# Substitutions in a nanobody against Immunity protein 74

Target, Immunity protein 74: MKITGTRSTITFDLENGFLLKAQGELLINKKFVVYKDSMTHWEPPHENLPITPREIDNIINMAKKMESDQTIQLDFI

Starting nanobody, numbered sequentially: EVQLQASGGGLVQAGGSLRLSCAASRSIASFDLLGWYRQAPGKQRELVASINTAGETYYPDSVKGRFAISRDNAENTVYLQMNSLKPEDTAVYYCNTLEGVFTDFWGQGTQVTVSS

The predicted pose of the binder on its target:
Amino acid sequence: MKITGTRSTITFDLENGFLLKAQGELLINKKFVVYKDSMTHWEPPHENLPITPREIDNIINMAKKMESDQTIQLDFI
Amino acid sequence: EVQLQASGGGLVQAGGSLRLSCAASRSIASFDLLGWYRQAPGKQRELVASINTAGETYYPDSVKGRFAISRDNAENTVYLQMNSLKPEDTAVYYCNTLEGVFTDFWGQGTQVTVSS
């Protein structure tokens, strides 16, 4: 999985053609807050497919396992 | 890609001061967050100072009031002024910046040793 973003957005690229874009905020203490209620739709061309709570949890778990390569800490709220 | 060079470390007595410098290979004006980290042997790397483009700063309680981060955009340099140094401040100090928020760039570390 690849993670990219801006000060206010994060993109979870599953590297299989599925991307999920969520809202967030970069904080001065080097944390990035991800708003879980914005994790609602796949990006095109998969926007018509449902996203399940299990799939959201899998994305969160994969993102947290990647922390060894990053100094930013993700906080899902 | 950016290259960072940290310097200014050394041996100092407790209560003393050091100023670390981190020179960047390109403009630092656009980086969202610049920071200093330290790592002591057998410990995790920890953030000790950060500064954003607006000049807002963050310090953990362990160094607040003793350390000061600053930036000079004209010289593409970030500084860490360290005052009232304690033996527990002994570590390798690293500067860091973000590209695309989720990509870290690290300088080579500089050793700071504080003797009692």

All structures and binding effects described here were predicted by computation, and none was measured.

## Round 1: G100D, V101T

With G100D and V101T, the binder was predicted to grip the target far more loosely than the starting design. In CDR3, G100 had grazed target G5, while V101 had packed against target T6, L26 and F32. The more polar loop gave no reliable pose to explain the loss, and both substitutions were dropped.

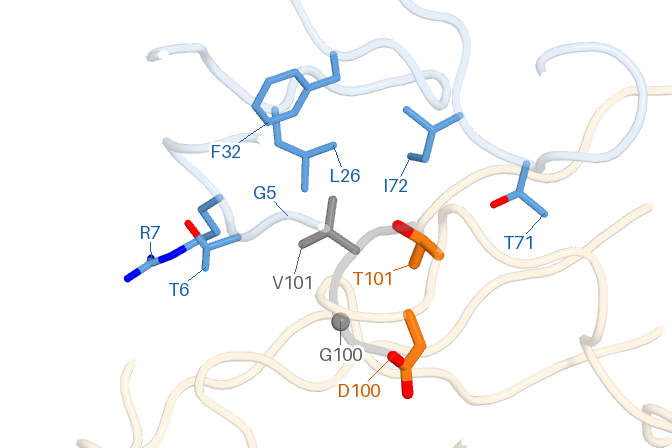
V101T and G100D near target G5, T6, L26 and F32, with old side chains gray, new ones orange and target residues blue. Only one of the repeated predictions is pictured each time, with dashes for its possible hydrogen bonds; a bond that most other predictions lack is treated as absent in the text.

## Round 2: S50M, A54D, G100D

S50M, A54D and G100D were computed to be favorable. In CDR2, S50 had hydrogen-bonded to the backbone of target I28. M50 instead packed against I28 and K30, whose hydrocarbon portions plausibly suited its flexible, nonpolar side chain.

D100 made a backbone-to-backbone hydrogen bond with target G5, and binder T53 gained a hydrogen bond to target R7. Position 54 made no lasting contact before or after. The three shared the credit and became the running best.

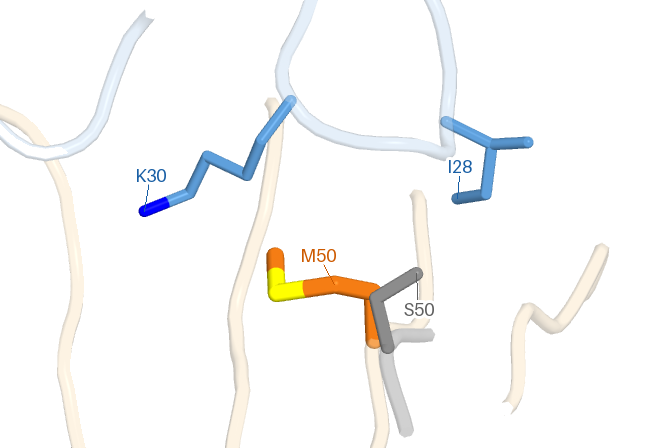
S50M beside target I28 and K30.

## Round 3: A29L, V101T

When A29L and V101T were applied, predicted binding strengthened. T101 kept valine's packing on target T6, L26 and F32, lost that on G5, and added hydrogen bonds to the backbone of T6 and R7. Threonine's branched shape and hydroxyl apparently suited this partly polar site. Position 29 in CDR1 had no stable contact either way, and D100 lost its bond to target G5.

Both substitutions were carried forward. The running best now included the pair from round 1, whose effect therefore seemed to depend on the surrounding sequence.

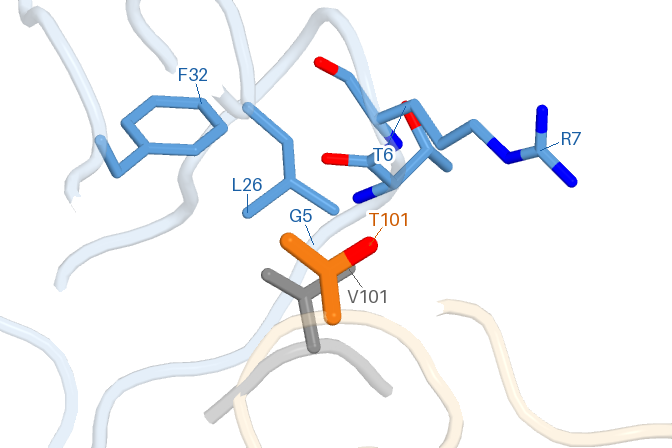
V101T among target G5, T6, R7, L26 and F32.

## Round 4: L98S, F102W, D104L

The predicted outcome for L98S, F102W and D104L, relative to the running best, was a large loss. In CDR3, L98 had touched target L26, F102 had nestled among target I3, T4, G5, I10, F32 and I72, and D104 had formed a salt bridge with target K30. No dependable pose emerged. Lost packing, crowding and the missing charge were all possible causes.

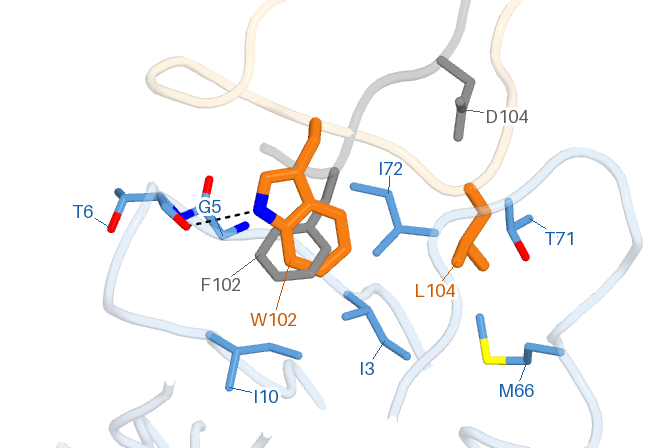
F102W and D104L near target I3, I10, T71 and I72.

## Round 5: D32S, F102Y

Once D32S and F102Y were made, the modelled grip was far looser, with no convincing pose. D32 in CDR1 had packed against target R7 and L26 and paired with R7's charge, which serine could not do. Tyrosine added a hydroxyl to a ring in largely nonpolar surroundings. Either could have been costly.

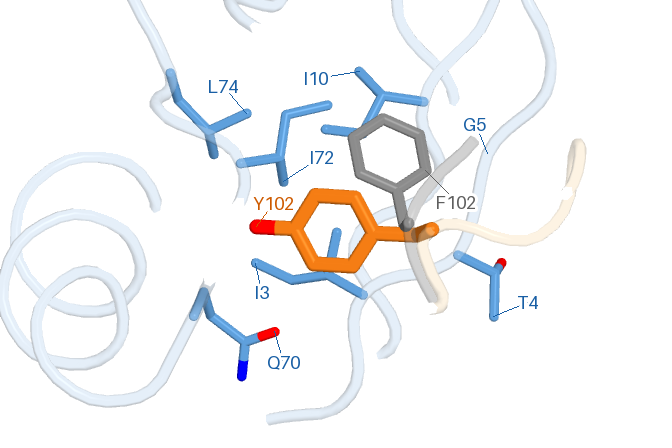
F102Y near target I3, G5, I10 and I72.

## Round 6: E56L, Y58R, T101D

E56L, Y58R and T101D were predicted to be strongly unfavorable. In CDR2, E56 had only brushed target I28, while Y58 had rested on I28 and N29. The binder could no longer be placed reliably. Losing that ring, or putting a charge at position 101 beside target L26 and F32, may have been responsible.

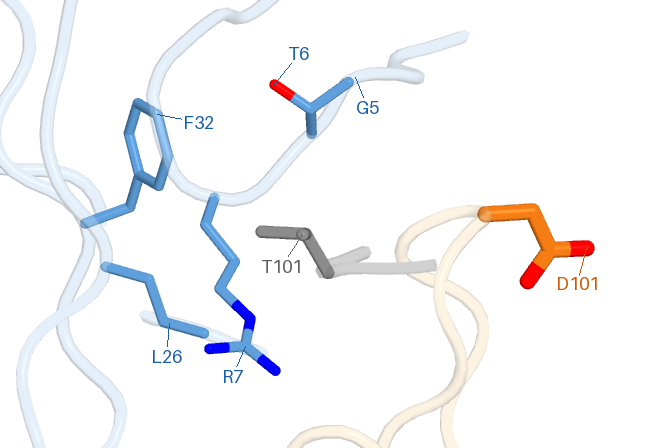
T101D overlaid on the earlier pose, near target T6, R7, L26 and F32.

## Round 7: F102W, D104I

With F102W and D104I applied, computed binding weakened sharply, and the pose was uncertain. Binder L98 was retained this time, so its replacement was not needed for a loss like round 4's. A bulkier ring near target I10 and I72 remained confounded with removal of the salt bridge to target K30.

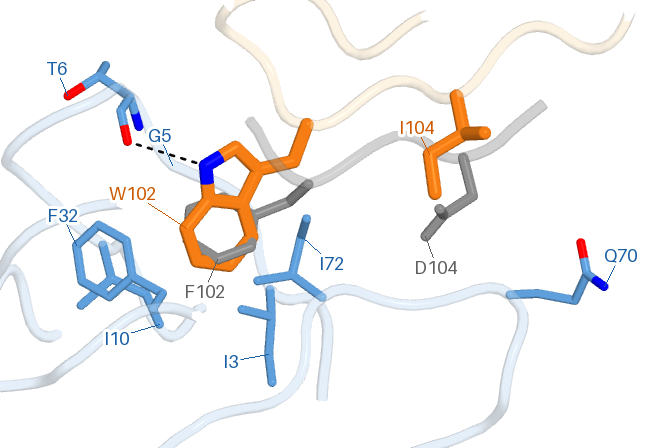
F102W and D104I near target I3, I10, F32 and I72.

## Round 8: D32Y, Y58N, N96S

For D32Y, Y58N and N96S, the modelled result was a large loss, without a trustworthy pose. The substitutions removed the acid facing target R7 and the ring on target I28 and N29. They also shortened N96 in CDR3, perhaps beyond reach of its hydrogen-bond partner, target K30.

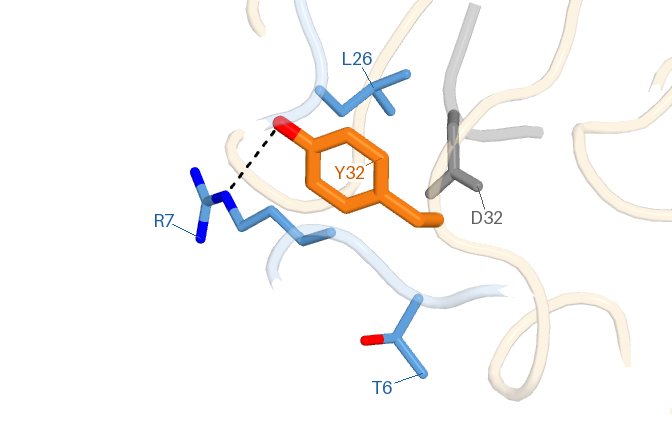
D32Y beside target T6, R7 and L26.

## Round 9: E56S, T101V, D104E

With E56S, T101V and D104E, the binder was expected to hold the target more loosely than the running best. S56 grazed target I28 as glutamate had. E104 kept the salt bridge to target K30 and added hydrogen bonds and packing with T71.

V101 still packed but lost threonine's hydrogen bonds to the target backbone, while binder D32 and L98 lost contact with target L26. These losses may have outweighed the additions.

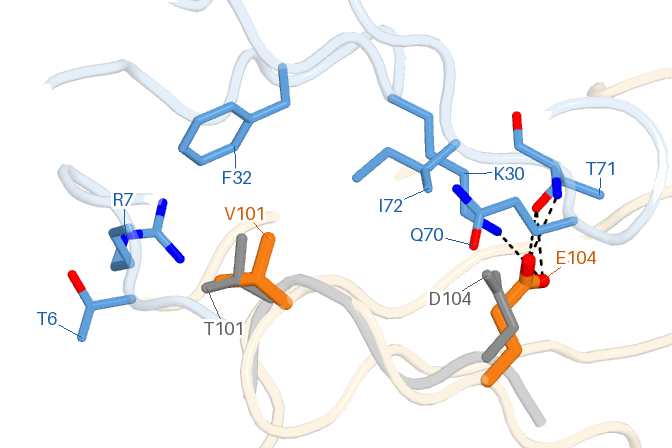
T101V and D104E near target T6, R7, K30 and T71.

## Round 10: D32S, T101V

D32S and T101V were strongly unfavorable in the prediction. S32 lost the salt bridge and only skimmed target R7 and L26. V101 packed in the usual site without hydrogen-bonding to the backbone of target T6 and R7. The drop exceeded that of round 9, which also carried T101V, suggesting that the acid at position 32 mattered.

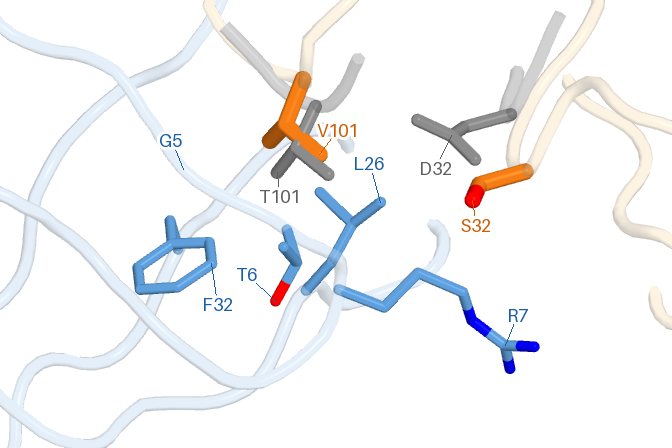
T101V and D32S near target T6, R7, L26 and F32.

## Round 11: L33D, N52T, Y58E

When L33D, N52T and Y58E were introduced, predicted binding fell steeply, leaving no credible pose. L33 in CDR1 had packed on target L26, I28 and K30, and N52 and Y58 had also leaned on I28. Two new acids around this hydrophobic side chain probably made a poor match.

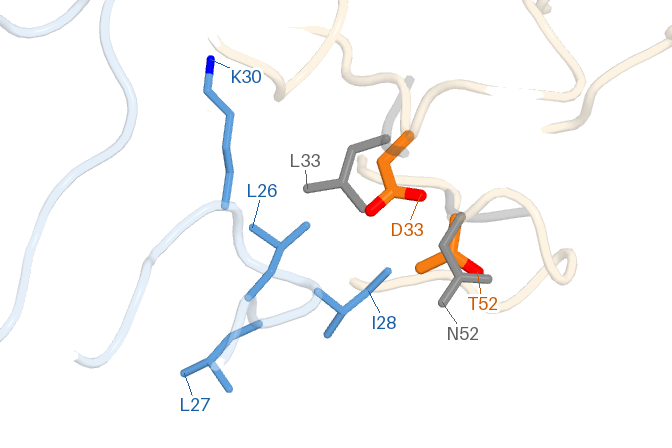
L33D and N52T overlaid on the earlier pose, near target L26, I28 and K30.

## Round 12: D32Q, M50F, L98V

The computed outcome for D32Q, M50F and L98V was a large loss. Glutamine lacked the charge to pair with target R7, phenylalanine put a rigid ring where methionine had fitted against target I28 and K30, and valine had less reach toward target L26. With the pose unresolved, these remained only candidate explanations.

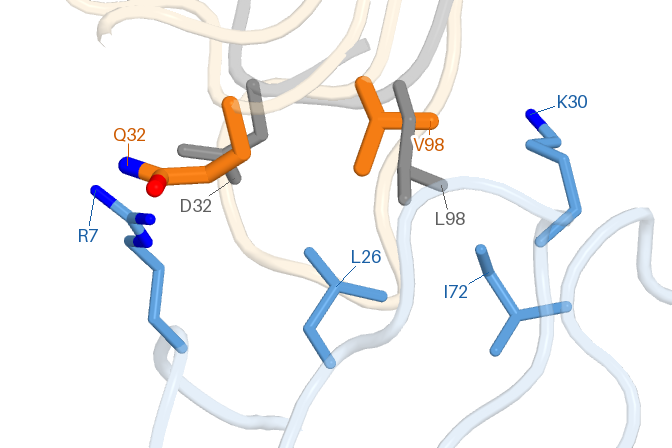
D32Q and L98V near target R7, L26, K30 and I72.

## Round 13: N52Y, Y58F, F102R

Once N52Y, Y58F and F102R were in place, the predicted hold was far weaker, and no pose was reliable. Position 52 grew bulkier beside target I28, while position 58 lost only a hydroxyl. Arginine seemed the harshest change, bringing charge to phenylalanine's site among target I3, I10, F32 and I72.

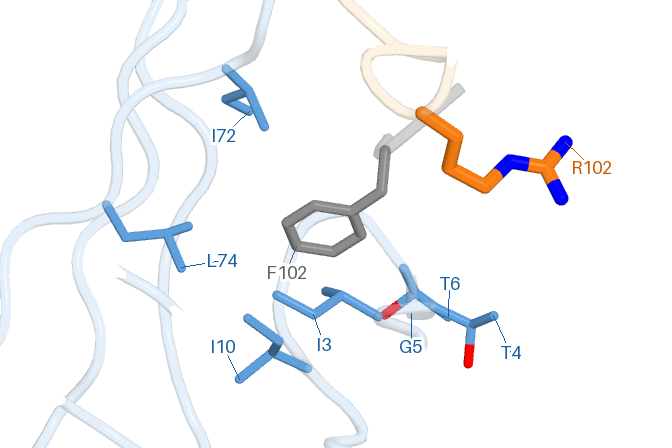
F102R overlaid on the earlier pose, near target I3, I10 and I72.

## Round 14: T53A, Y58G, F102Q

T53A, Y58G and F102Q were modelled as strongly unfavorable, with no settled pose. Alanine could not supply T53's hydroxyl to target R7, glycine left no side chain for target I28 and N29, and glutamine replaced the ring at position 102 with a polar amide. Their separate costs were unknown.

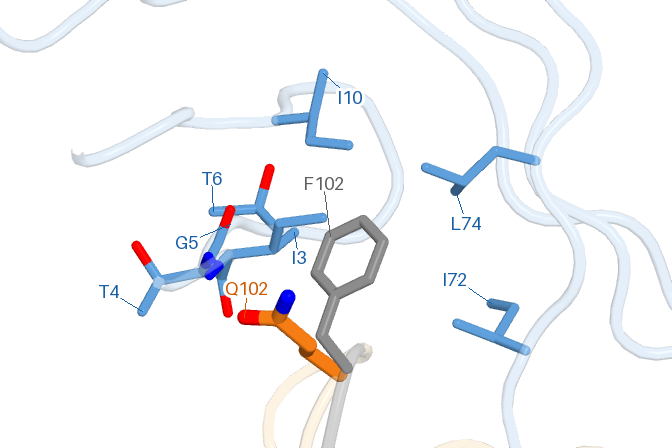
F102Q overlaid on the earlier pose, near target I3, G5, I10 and I72.

## Round 15: M50S, D54A, T101V

When M50S, D54A and T101V restored the starting residues, predicted binding weakened greatly. S50 regained its hydrogen bond to the backbone of target I28 but gave up methionine's packing. V101 lost threonine's hydrogen bonds, binder T53 lost its bond to target R7, and position 54 still made no lasting contact. The retained L29 and D100 were evidently insufficient to preserve the gains.

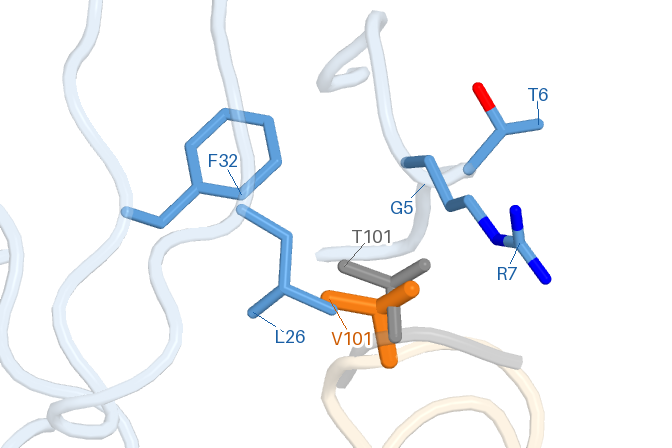
T101V among target G5, T6, R7, L26 and F32.

## Round 16: L33F, N96L, T101K

Against the running best, L33F, N96L and T101K gave a predicted loss. The binder adopted a different pose. F33 packed on target F18 and L49, L96 touched target N16, and K101 formed a salt bridge with target E55 while contacting N16, F18 and W42. These contacts apparently did not compensate for the old ones around target R7, I28 and K30.

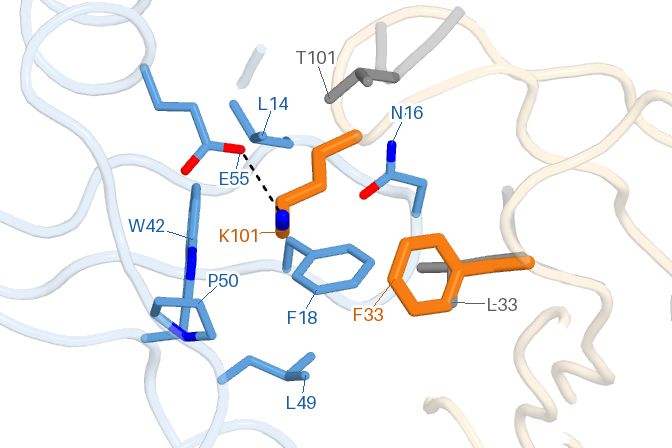
T101K and L33F near target N16, F18, W42, L49 and E55, with the old binder overlaid on the new pose.

## Round 17: L33V, T57Y, F102Y

With L33V, T57Y and F102Y, the expected grip was far looser, and the binder's placement was uncertain. Valine shortened the side chain that had reached target L26, I28 and K30, and tyrosine enlarged a CDR2 residue that had merely grazed I28. F102Y again accompanied a large loss, this time with binder D32 intact, casting suspicion on the added hydroxyl.

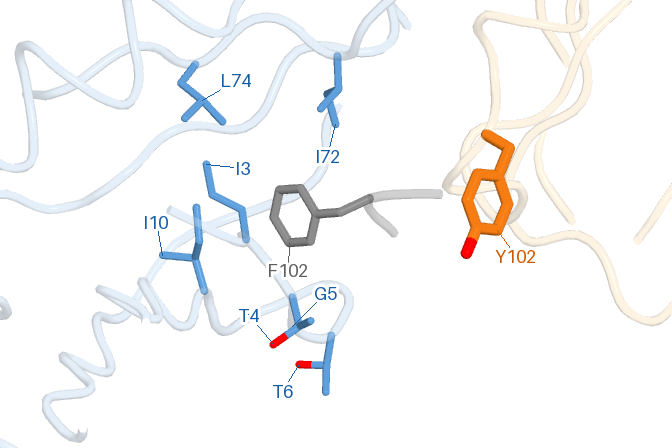
F102Y overlaid on the earlier pose, near target I3, G5, I10 and I72.

## The overall best design

The round 3 design, carrying A29L, S50M, A54D, G100D and V101T, was the overall best. It was predicted to bind far better than the start, with moderate confidence in its interface.

Its sequence: EVQLQASGGGLVQAGGSLRLSCAASRSILSFDLLGWYRQAPGKQRELVAMINTDGETYYPDSVKGRFAISRDNAENTVYLQMNSLKPEDTAVYYCNTLEDTFTDFWGQGTQVTVSS

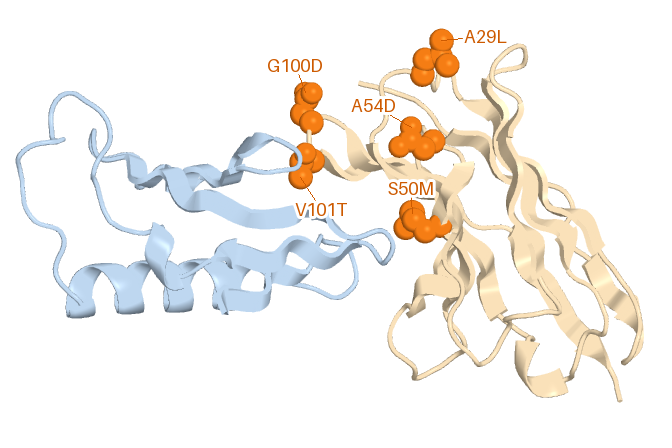
The whole complex, with the target pale blue, the binder pale orange and side chains that differ from the start as orange spheres.

## What this target wants from a binder

The predictions favored phenylalanine at binder position 102, against target I3, I10, F32 and I72, and threonine at 101, combining packing with hydrogen bonds to the backbone of target T6 and R7. Around target L26, I28 and N29, they favored nonpolar or aromatic surfaces from binder L33, M50, Y58 and L98. The target's positive charges were met by acids supported by hydrogen bonds: binder D32 and T53 for R7, and binder D104, N96 and framework Y37 for K30.

The predictions disfavored designs that neutralized either acid, replaced F102 with a larger or more polar residue, put valine or a charge at 101 in the best design, or altered L33 or Y58. Every substitution came with others, so these preferences were inferences from combinations.